User: How can a minibinder grip a site where exposed hydrophobic side chains lie among acidic and basic ones? The target is a bacterial polymerase beta nucleotidyltransferase domain-containing protein.

Target: MADTQLIEKLRRAAAVFEGTGVLAAYAFGSRITGRPRPDSDCDVGYFRELSAAPDPLPFREEMRLADVLSQAAGVEVDLRDLSDAPLEARGRAVEEGVRLFSGDDVRRVGLERDLLARYHDYKDAFRHMHELRLRSGAGRRTH

Starting binder: DEIAEVILDIVLMFDSGRISESRFDRLADKFEERYPKDEEARRYLATLYEYRDSRNNPDDFAILIPKLIAEEEERRRRR

This is the structural model for those sequences.
Amino acid sequence: MADTQLIEKLRRAAAVFEGTGVLAAYAFGSRITGRPRPDSDCDVGYFRELSAAPDPLPFREEMRLADVLSQAAGVEVDLRDLSDAPLEARGRAVEEGVRLFSGDDVRRVGLERDLLARYHDYKDAFRHMHELRLRSGAGRRTH
Amino acid sequence: DEIAEVILDIVLMFDSGRISESRFDRLADKFEERYPKDEEARRYLATLYEYRDSRNNPDDFAILIPKLIAEEEERRRRR
Repeated sequence: MADTQLIEKLRRAAAVFEGTGVLAAYAFGSRITGRPRPDSDCDVGYFRELSAAPDPLPFREEMRLADVLSQAAGVEVDLRDLSDAPLEARGRAVEEGVRLFSGDDVRRVGLERDLLARYHDYKDAFRHMHELRLRSGAGRRTH
Repeated sequence: DEIAEVILDIVLMFDSGRISESRFDRLADKFEERYPKDEEARRYLATLYEYRDSRNNPDDFAILIPKLIAEEEERRRRR
């Protein structure tokens, strides 16, 4: 069960993303979907608006954003740029995470729709391949 | 020099207790990933790890921060 206080604190602090070239940001990981340890980091992932921010944020800027979020949340925030992350990581953050920020709702909805469609196709293809392997292995055991 | 300012910021955050040793390590990893072939960045990365390790020796710790600041100021004077 997601920590409602943590999410509220992060959402209030997410205004820090305004004007940075970030299109959307999500909280995810063990604090959102799992059983976090008391000293666990809070994972926050973001997507850049690539037409305006084609390059990664300056290292110092990302550090500053993470510090603001950490101070507001009362826990360490592990801030990650998901713009170039593998499809599985991007899709999981959006599907399982909680949205903290949207800098442009129209572009964000488009991003989410396109990403989730590709992510679900990926998951279905992966499950199908895995099921075929299991059936092959189970067949050998029928003797 | 942006690299030097990033290094100093990381040191000061760690020194002040704003970030844990674990967060320091992740920042150092991200720094190395961002500047993988920059010789100056690699030198500063080595200094970061020396600084972190000296935290188990407070006397060494108190010496290293002034040295880092002085080194950064000297670099900023050069052309």

Advisor: In general, it must cover nonpolar surface without burying unpaired charges. All structures and binding effects here are computed, not measured, and may be mistaken.

User: What do the binder substitutions Asp9 to Glu, Arg18 to Pro and Leu27 to Phe do?

Advisor: The starting binder has no reliable placement on the target, so its contacts are unknown. This variant is predicted to be deleterious. It also lacks a placement, leaving the result unexplained, and the start remains the parent sequence.

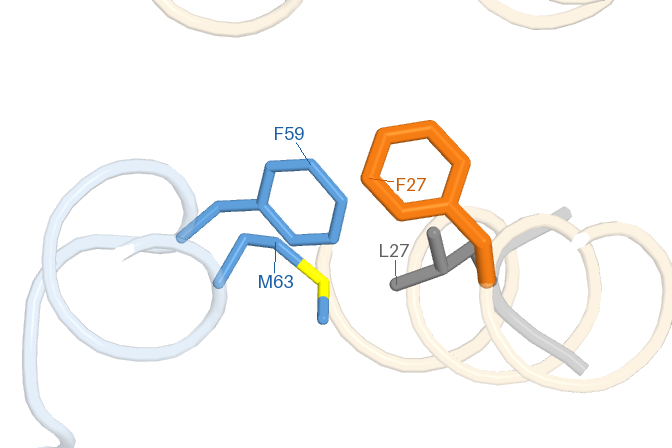
Leu27 to Phe near target Phe59 and Met63, with the old side chain gray, the new orange and target residues blue. Here and below, any dashes link polar atoms that lie close in one sampled model; the text follows the consensus of the predictions, so the two can differ.

User: And Ile7 to Val, Arg23 to Met and Arg26 to Lys?

Advisor: Again, the old contacts are unknown. The combination is predicted to be strongly beneficial and becomes the parent sequence. Met23 rests against target Glu76 and Asp78, Lys26 forms salt bridges with target Asp41 and Asp78, and Val7 makes no lasting contact. A better fit to this acidic patch is plausible, though no substitution is isolated.

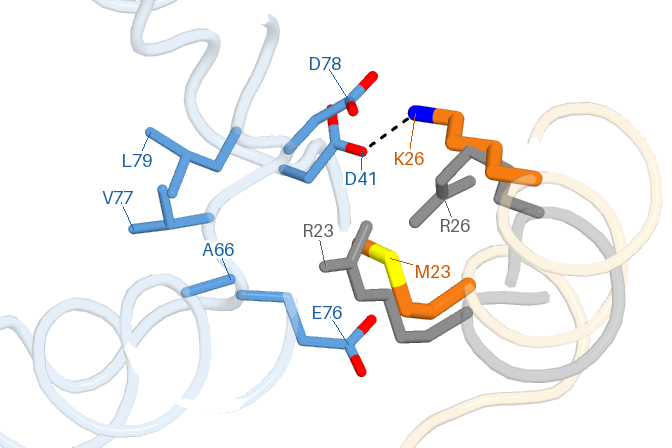
Arg23 to Met and Arg26 to Lys near target Asp41, Glu76 and Asp78.

User: What about Asp1 to Ser, Glu5 to Leu and Lys30 to Arg?

Advisor: Asp1 has no steady partner, while Glu5 pairs with target Arg60. Lys30 touches target Phe59, pairs with Asp78 and hydrogen-bonds to the Leu79 backbone. Predicted to be beneficial, all three substitutions carry forward. Leu5 still lies against Arg60, and Arg30 keeps Phe59 and Asp78 while meeting target Arg80. Added packing may outweigh that charge repulsion and the lost polar bonds.

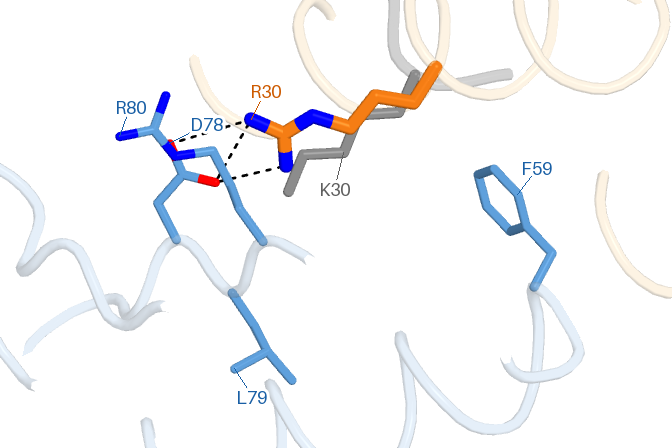
Lys30 to Arg near target Phe59, Asp78 and Arg80.

User: Met23 to Leu, Leu27 to Lys and Arg30 to Met?

Advisor: Met23 touches target Glu76 and Asp78, Leu27 covers target Phe59 and Met63, and Arg30 pairs with Asp78. The variant is predicted to be strongly deleterious, with no dependable binding mode. Putting charge on a hydrophobic patch while removing a salt bridge could explain this.

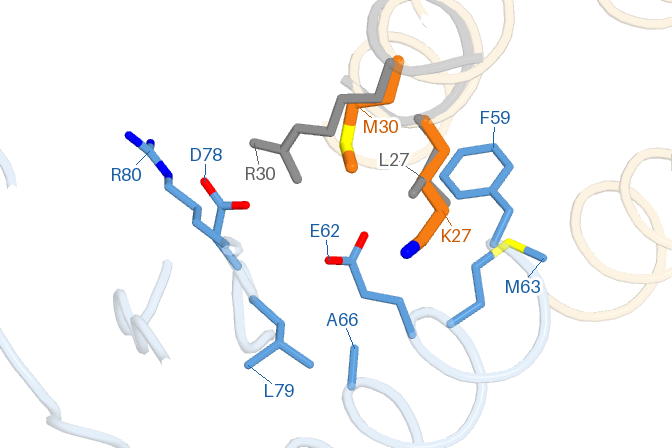
Arg30 to Met and Leu27 to Lys near target Phe59, Met63 and Asp78.

User: How about Glu2 to Met, Asp9 to Glu, Arg18 to Leu and Met23 to Leu?

Advisor: Glu2 grazes target Arg60, Asp9 pairs with it, Arg18 pairs with target Asp67, and Met23 lies on the acidic patch. The predicted effect is strongly deleterious, and the placement becomes uncertain. Leucine cannot replace Arg18's salt bridge, which may contribute.

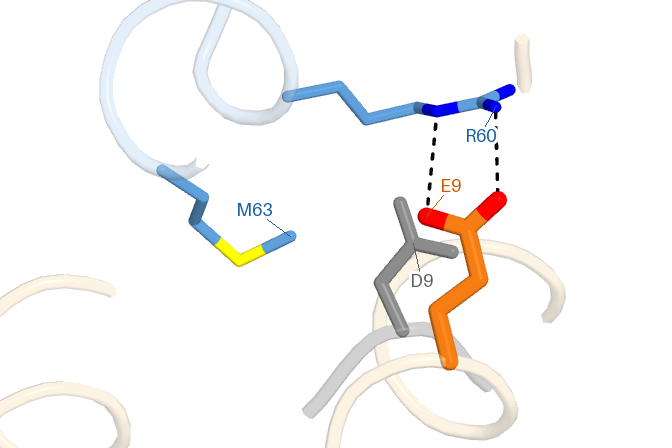
Asp9 to Glu near target Arg60 and Met63.

User: Met13 to Leu, Glu40 to Phe, Arg55 to Gly and Pro66 to Ala?

Advisor: Only Met13 steadily touches the target, at Asp67. This set is predicted to be beneficial and joins the parent sequence. Leu13 merely brushes Asp67 and the others remain unengaged, so contacts do not explain the gain.

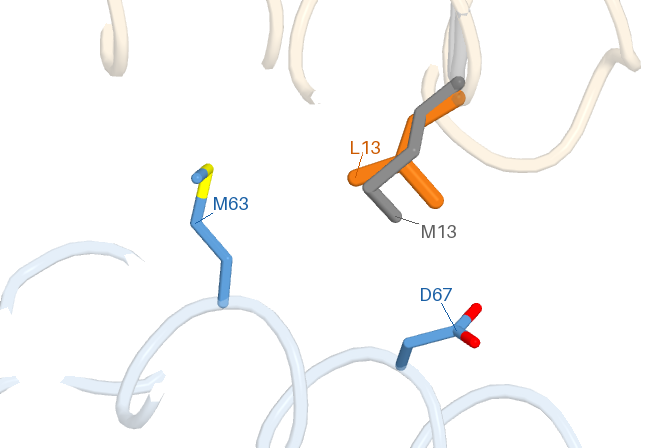
Met13 to Leu near target Met63 and Asp67.

User: What follows from Val6 to Ala, Arg30 to Lys and Glu32 to Ala?

Advisor: Val6 sits against target Phe59 and Arg60, Arg30 meets target Phe59, Asp78 and Arg80, and Glu32 has no partner. Together they are predicted to be deleterious. Ala6 keeps its partners, but Lys30 trades Arg80 for the target's Leu79 backbone, and binder Leu27 leaves Phe59. Contacts gained elsewhere apparently do not compensate.

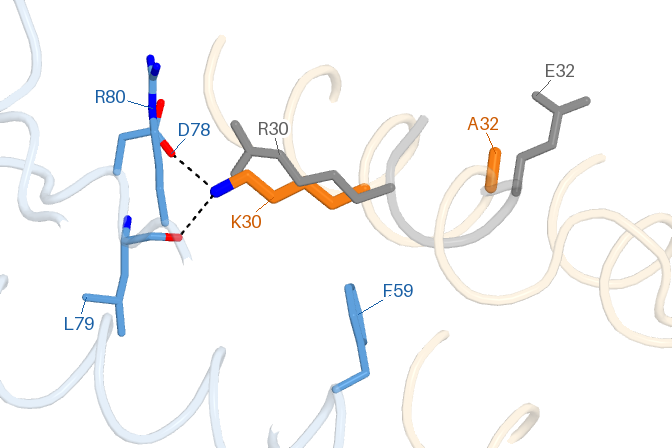
Arg30 to Lys and Glu32 to Ala, with target Phe59, Asp78 and Arg80.

User: Asp9 to Ser, Leu13 to Arg, Ile19 to Ser and Leu27 to His?

Advisor: Asp9 pairs with target Arg60, Leu13 and Ile19 graze target Asp67 and Glu76 respectively, and Leu27 covers the hydrophobic patch. The prediction is strongly deleterious, without a trustworthy pose. Losing both a salt bridge and nonpolar cover is a likely cause.

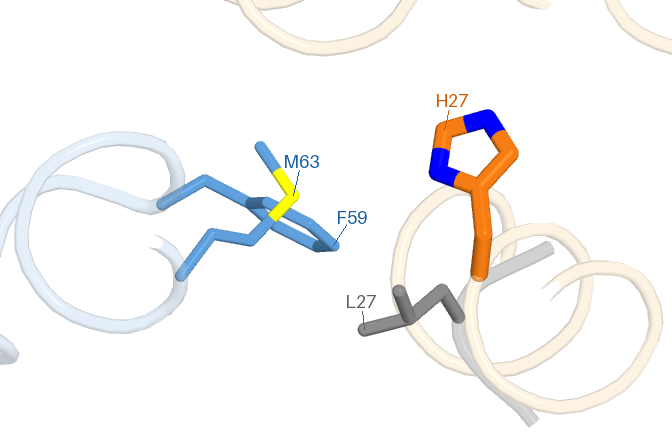
Leu27 to His, overlaid on the parent's pose near target Phe59 and Met63.

User: And Val6 to Glu, Arg18 to His and Ser20 to Tyr?

Advisor: Val6 touches target Phe59 and Arg60, Arg18 meets target Asp67 and Gln71, and Ser20 hydrogen-bonds to target Glu76. This variant is predicted to be strongly deleterious and has no settled placement. A carboxylate probably suits Phe59 poorly, and tyrosine may crowd the serine's site.

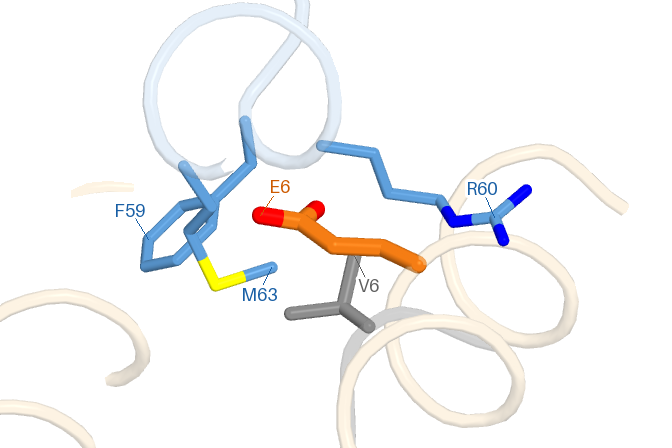
Val6 to Glu, overlaid on the parent's pose near target Phe59 and Arg60.

User: Val6 to Ala, Ser22 to Arg, Arg30 to Lys and Ala46 to Ser?

Advisor: Val6 and Arg30 both touch target Phe59; the others lack steady contacts. A deleterious effect is predicted. Arg22 only skims target Asp39, Ser40 and Asp41. Lys30 misses target Arg80 and binder Leu27 again loses Phe59, suggesting poorer packing.

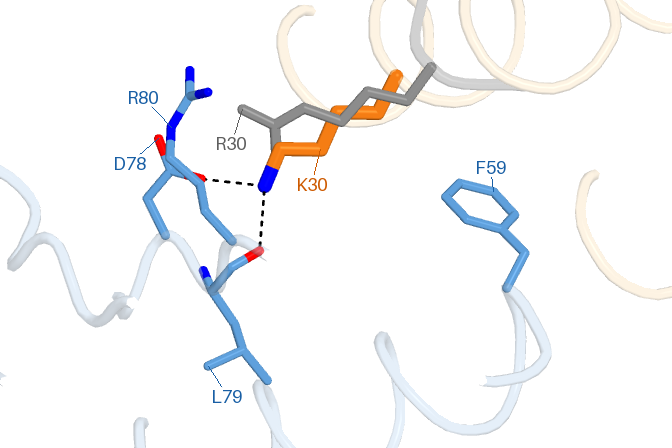
Arg30 to Lys near target Phe59, Asp78 and Leu79.

User: What of Leu5 to Phe, Leu13 to Ala, Ser20 to Asn and Phe31 to Tyr?

Advisor: These meet target Arg60, Asp67 (lightly), Glu76 and Phe59, respectively. The substitutions are predicted to be strongly deleterious, leaving no reliable complex. Asparagine may miss serine's hydrogen-bond geometry, and tyrosine adds a hydroxyl near nonpolar surface.

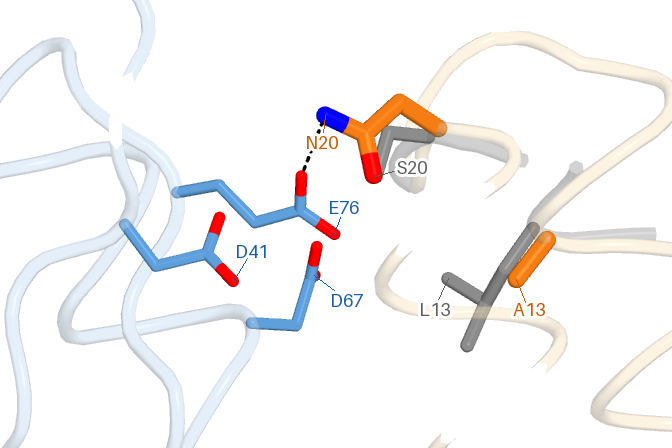
Ser20 to Asn and Leu13 to Ala near target Asp67 and Glu76.

User: Leu5 to Ile, Ile10 to Arg, Ser20 to Arg and Phe31 to His?

Advisor: Their respective target partners are Arg60, Met63, Glu76 and Phe59. The outcome is predicted to be strongly deleterious, with the pose unresolved. Arg10 and His31 probably make poor neighbors for the hydrophobic patch, and Arg20 may be too large despite its complementary charge.

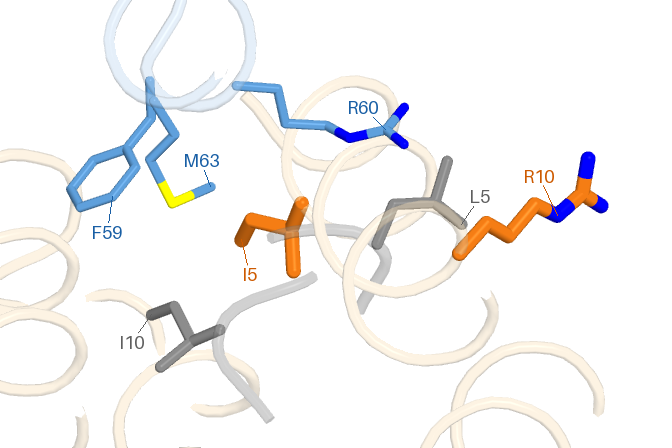
Ile10 to Arg and Leu5 to Ile, overlaid on the parent's pose near target Arg60 and Met63.

User: How do Val6 to Ala, Lys26 to Arg and Asn56 to Met fare?

Advisor: Val6 touches target Phe59 and Arg60, Lys26 bridges target Asp41 and Asp78, and Asn56 has no partner. The variant is predicted to be deleterious. Arg26 keeps the bridges, but binder Ala6 and Leu27 lose Phe59 as binder Ile10 reaches it. That rearrangement may be unfavorable.

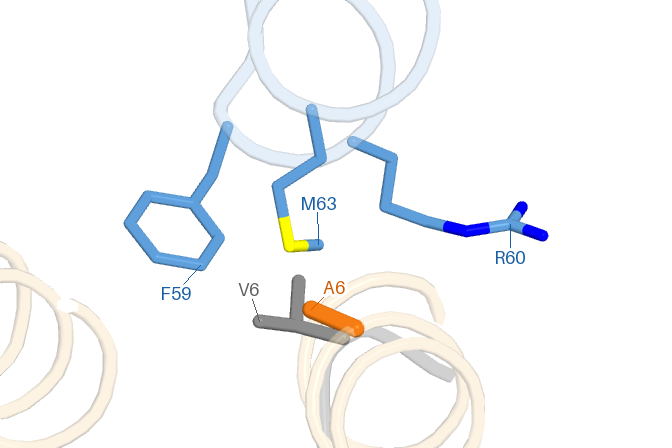
Val6 to Ala near target Phe59 and Arg60.

User: And Val6 to Ala and Lys26 to Arg with Ser22 to Arg?

Advisor: Val6 and Lys26 start with those same partners, and Ser22 with none. This combination is predicted to be neutral, so the parent sequence stays. Ala6 and Leu27 again lose target Phe59, Arg26 keeps its bridges, and Arg22 brushes target Asp39. Reduced packing thus seems tolerable in some contexts, perhaps offset here by added positive charge.

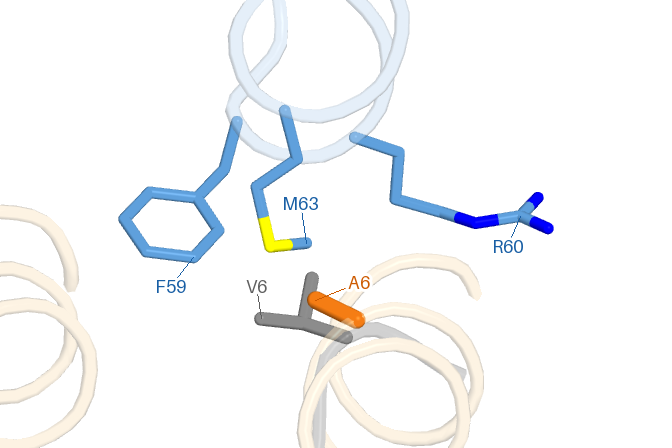
Val6 to Ala near target Phe59, Arg60 and Met63.

User: Leu13 to Gln, Lys26 to Gln, Arg30 to Asn and Phe31 to Lys?

Advisor: Leu13 grazes target Asp67, Lys26 and Arg30 share target Asp78, and Phe31 lies against target Phe59. The predicted result is strongly deleterious, with no credible placement. Neutral amides cannot form salt bridges, and lysine is probably a poor substitute for aromatic packing.

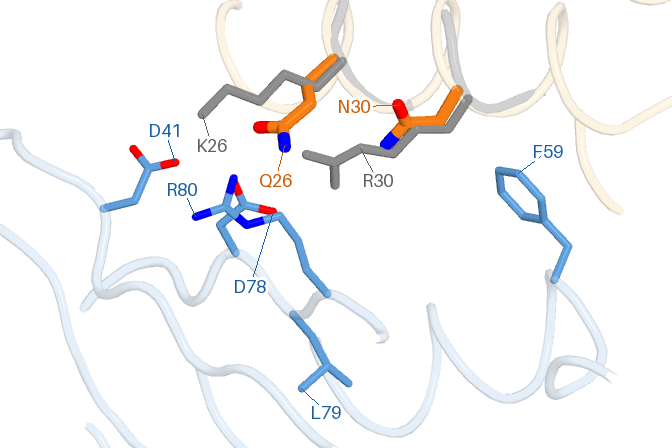
Arg30 to Asn and Lys26 to Gln, overlaid on the parent's pose near target Asp41, Phe59 and Asp78.

User: What about Val6 to Met, Ser20 to His, Arg30 to Asn and Arg34 to Met?

Advisor: Val6, Arg30 and Arg34 flank target Phe59, while Ser20, Arg30 and Arg34 bond to target Glu76, Asp78 and the Leu57 backbone, respectively. This set is predicted to be strongly deleterious. No clear pose survives, possibly because several polar anchors change together.

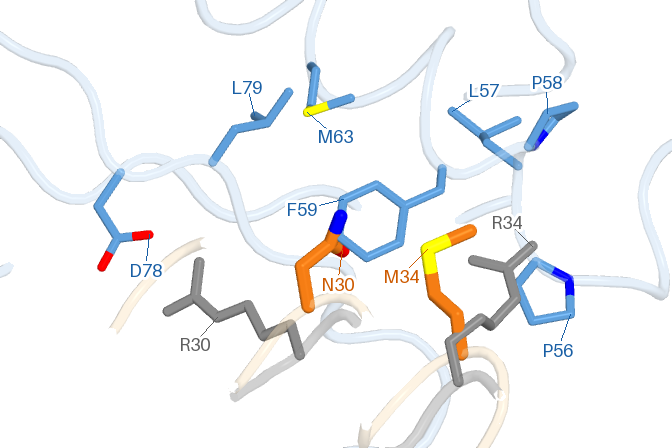
Arg30 to Asn and Arg34 to Met, overlaid on the parent's pose near target Leu57, Phe59 and Asp78.

User: Met23 to Arg, Lys26 to Arg, Asp29 to Ser and Arg30 to Lys?

Advisor: Met23, Lys26 and Arg30 converge on target Asp78; Asp29 has no partner. A strongly deleterious effect is predicted. Arg23 now pairs with Asp78, Arg26 keeps only target Asp41, and Lys30 switches to target Glu62. The added charge at position 23 may displace its neighbors.

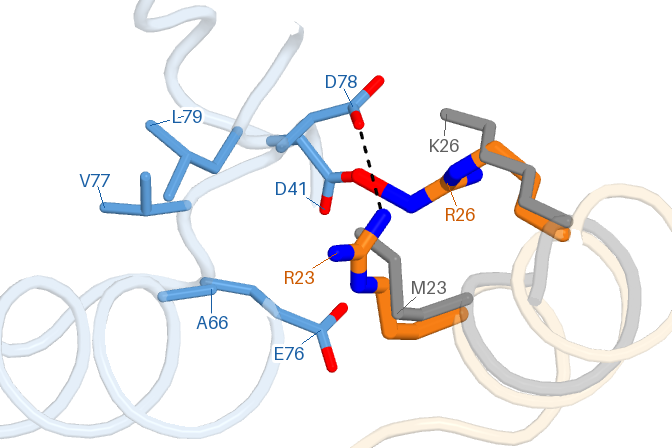
Met23 to Arg and Lys26 to Arg near target Asp41, Glu76 and Asp78.

User: Val6 to Ala, Asp15 to Glu, Arg30 to Lys and Ser54 to Glu?

Advisor: Only Val6 and Arg30 steadily engage the target, sharing Phe59. The variant is predicted to be deleterious. Binder Ile10 and Tyr35 gain Phe59, but Leu27 loses it and Lys30 misses target Arg80. The recurring Ala6 and Lys30 pair looks unfavorable, though neither is tested alone.

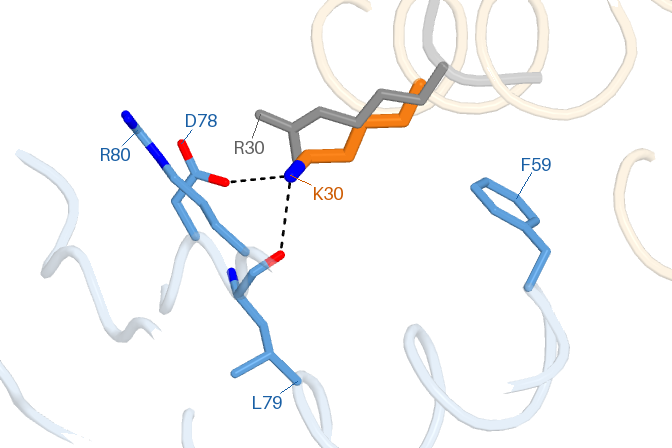
Arg30 to Lys near target Phe59, Asp78 and Arg80.

User: Which design comes out best?

Advisor: The parent sequence established by the variant containing Met13 to Leu, whose predicted binding is far better than the start's, with a confidently modelled interface.

Best binder: SEIALVVLDIVLLFDSGRISESMFDKLADRFEERYPKDEFARRYLATLYEYRDSGNNPDDFAILIAKLIAEEEERRRRR

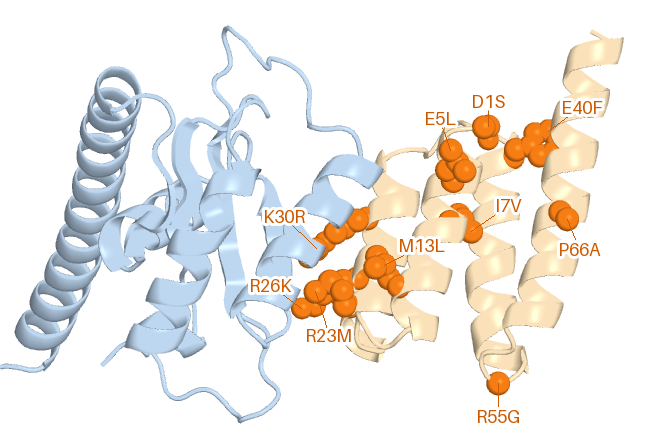
The whole complex, with the target pale blue, the binder pale orange and side chains differing from the start as orange spheres.

User: What does this target want from a binder?

Advisor: The predictions favor hydrophobic binder residues Val6, Ile10, Leu27 and Phe31 over target Phe59 and Met63. At the acidic patch they favor uncharged Met23 beside positive Lys26 and Arg30, with small Ser20 hydrogen-bonding to target Glu76. Around the rim, binder Leu5 and Asp9 meet target Arg60, binder Arg18 pairs with target Asp67, and binder Arg34 reaches the target's Leu57 backbone.

They disfavor charged or polar groups on the hydrophobic patch, larger residues at position 20, arginine at 23 and loss of positive charge at 26 or 30. Because substitutions always come in groups, each preference remains an inference.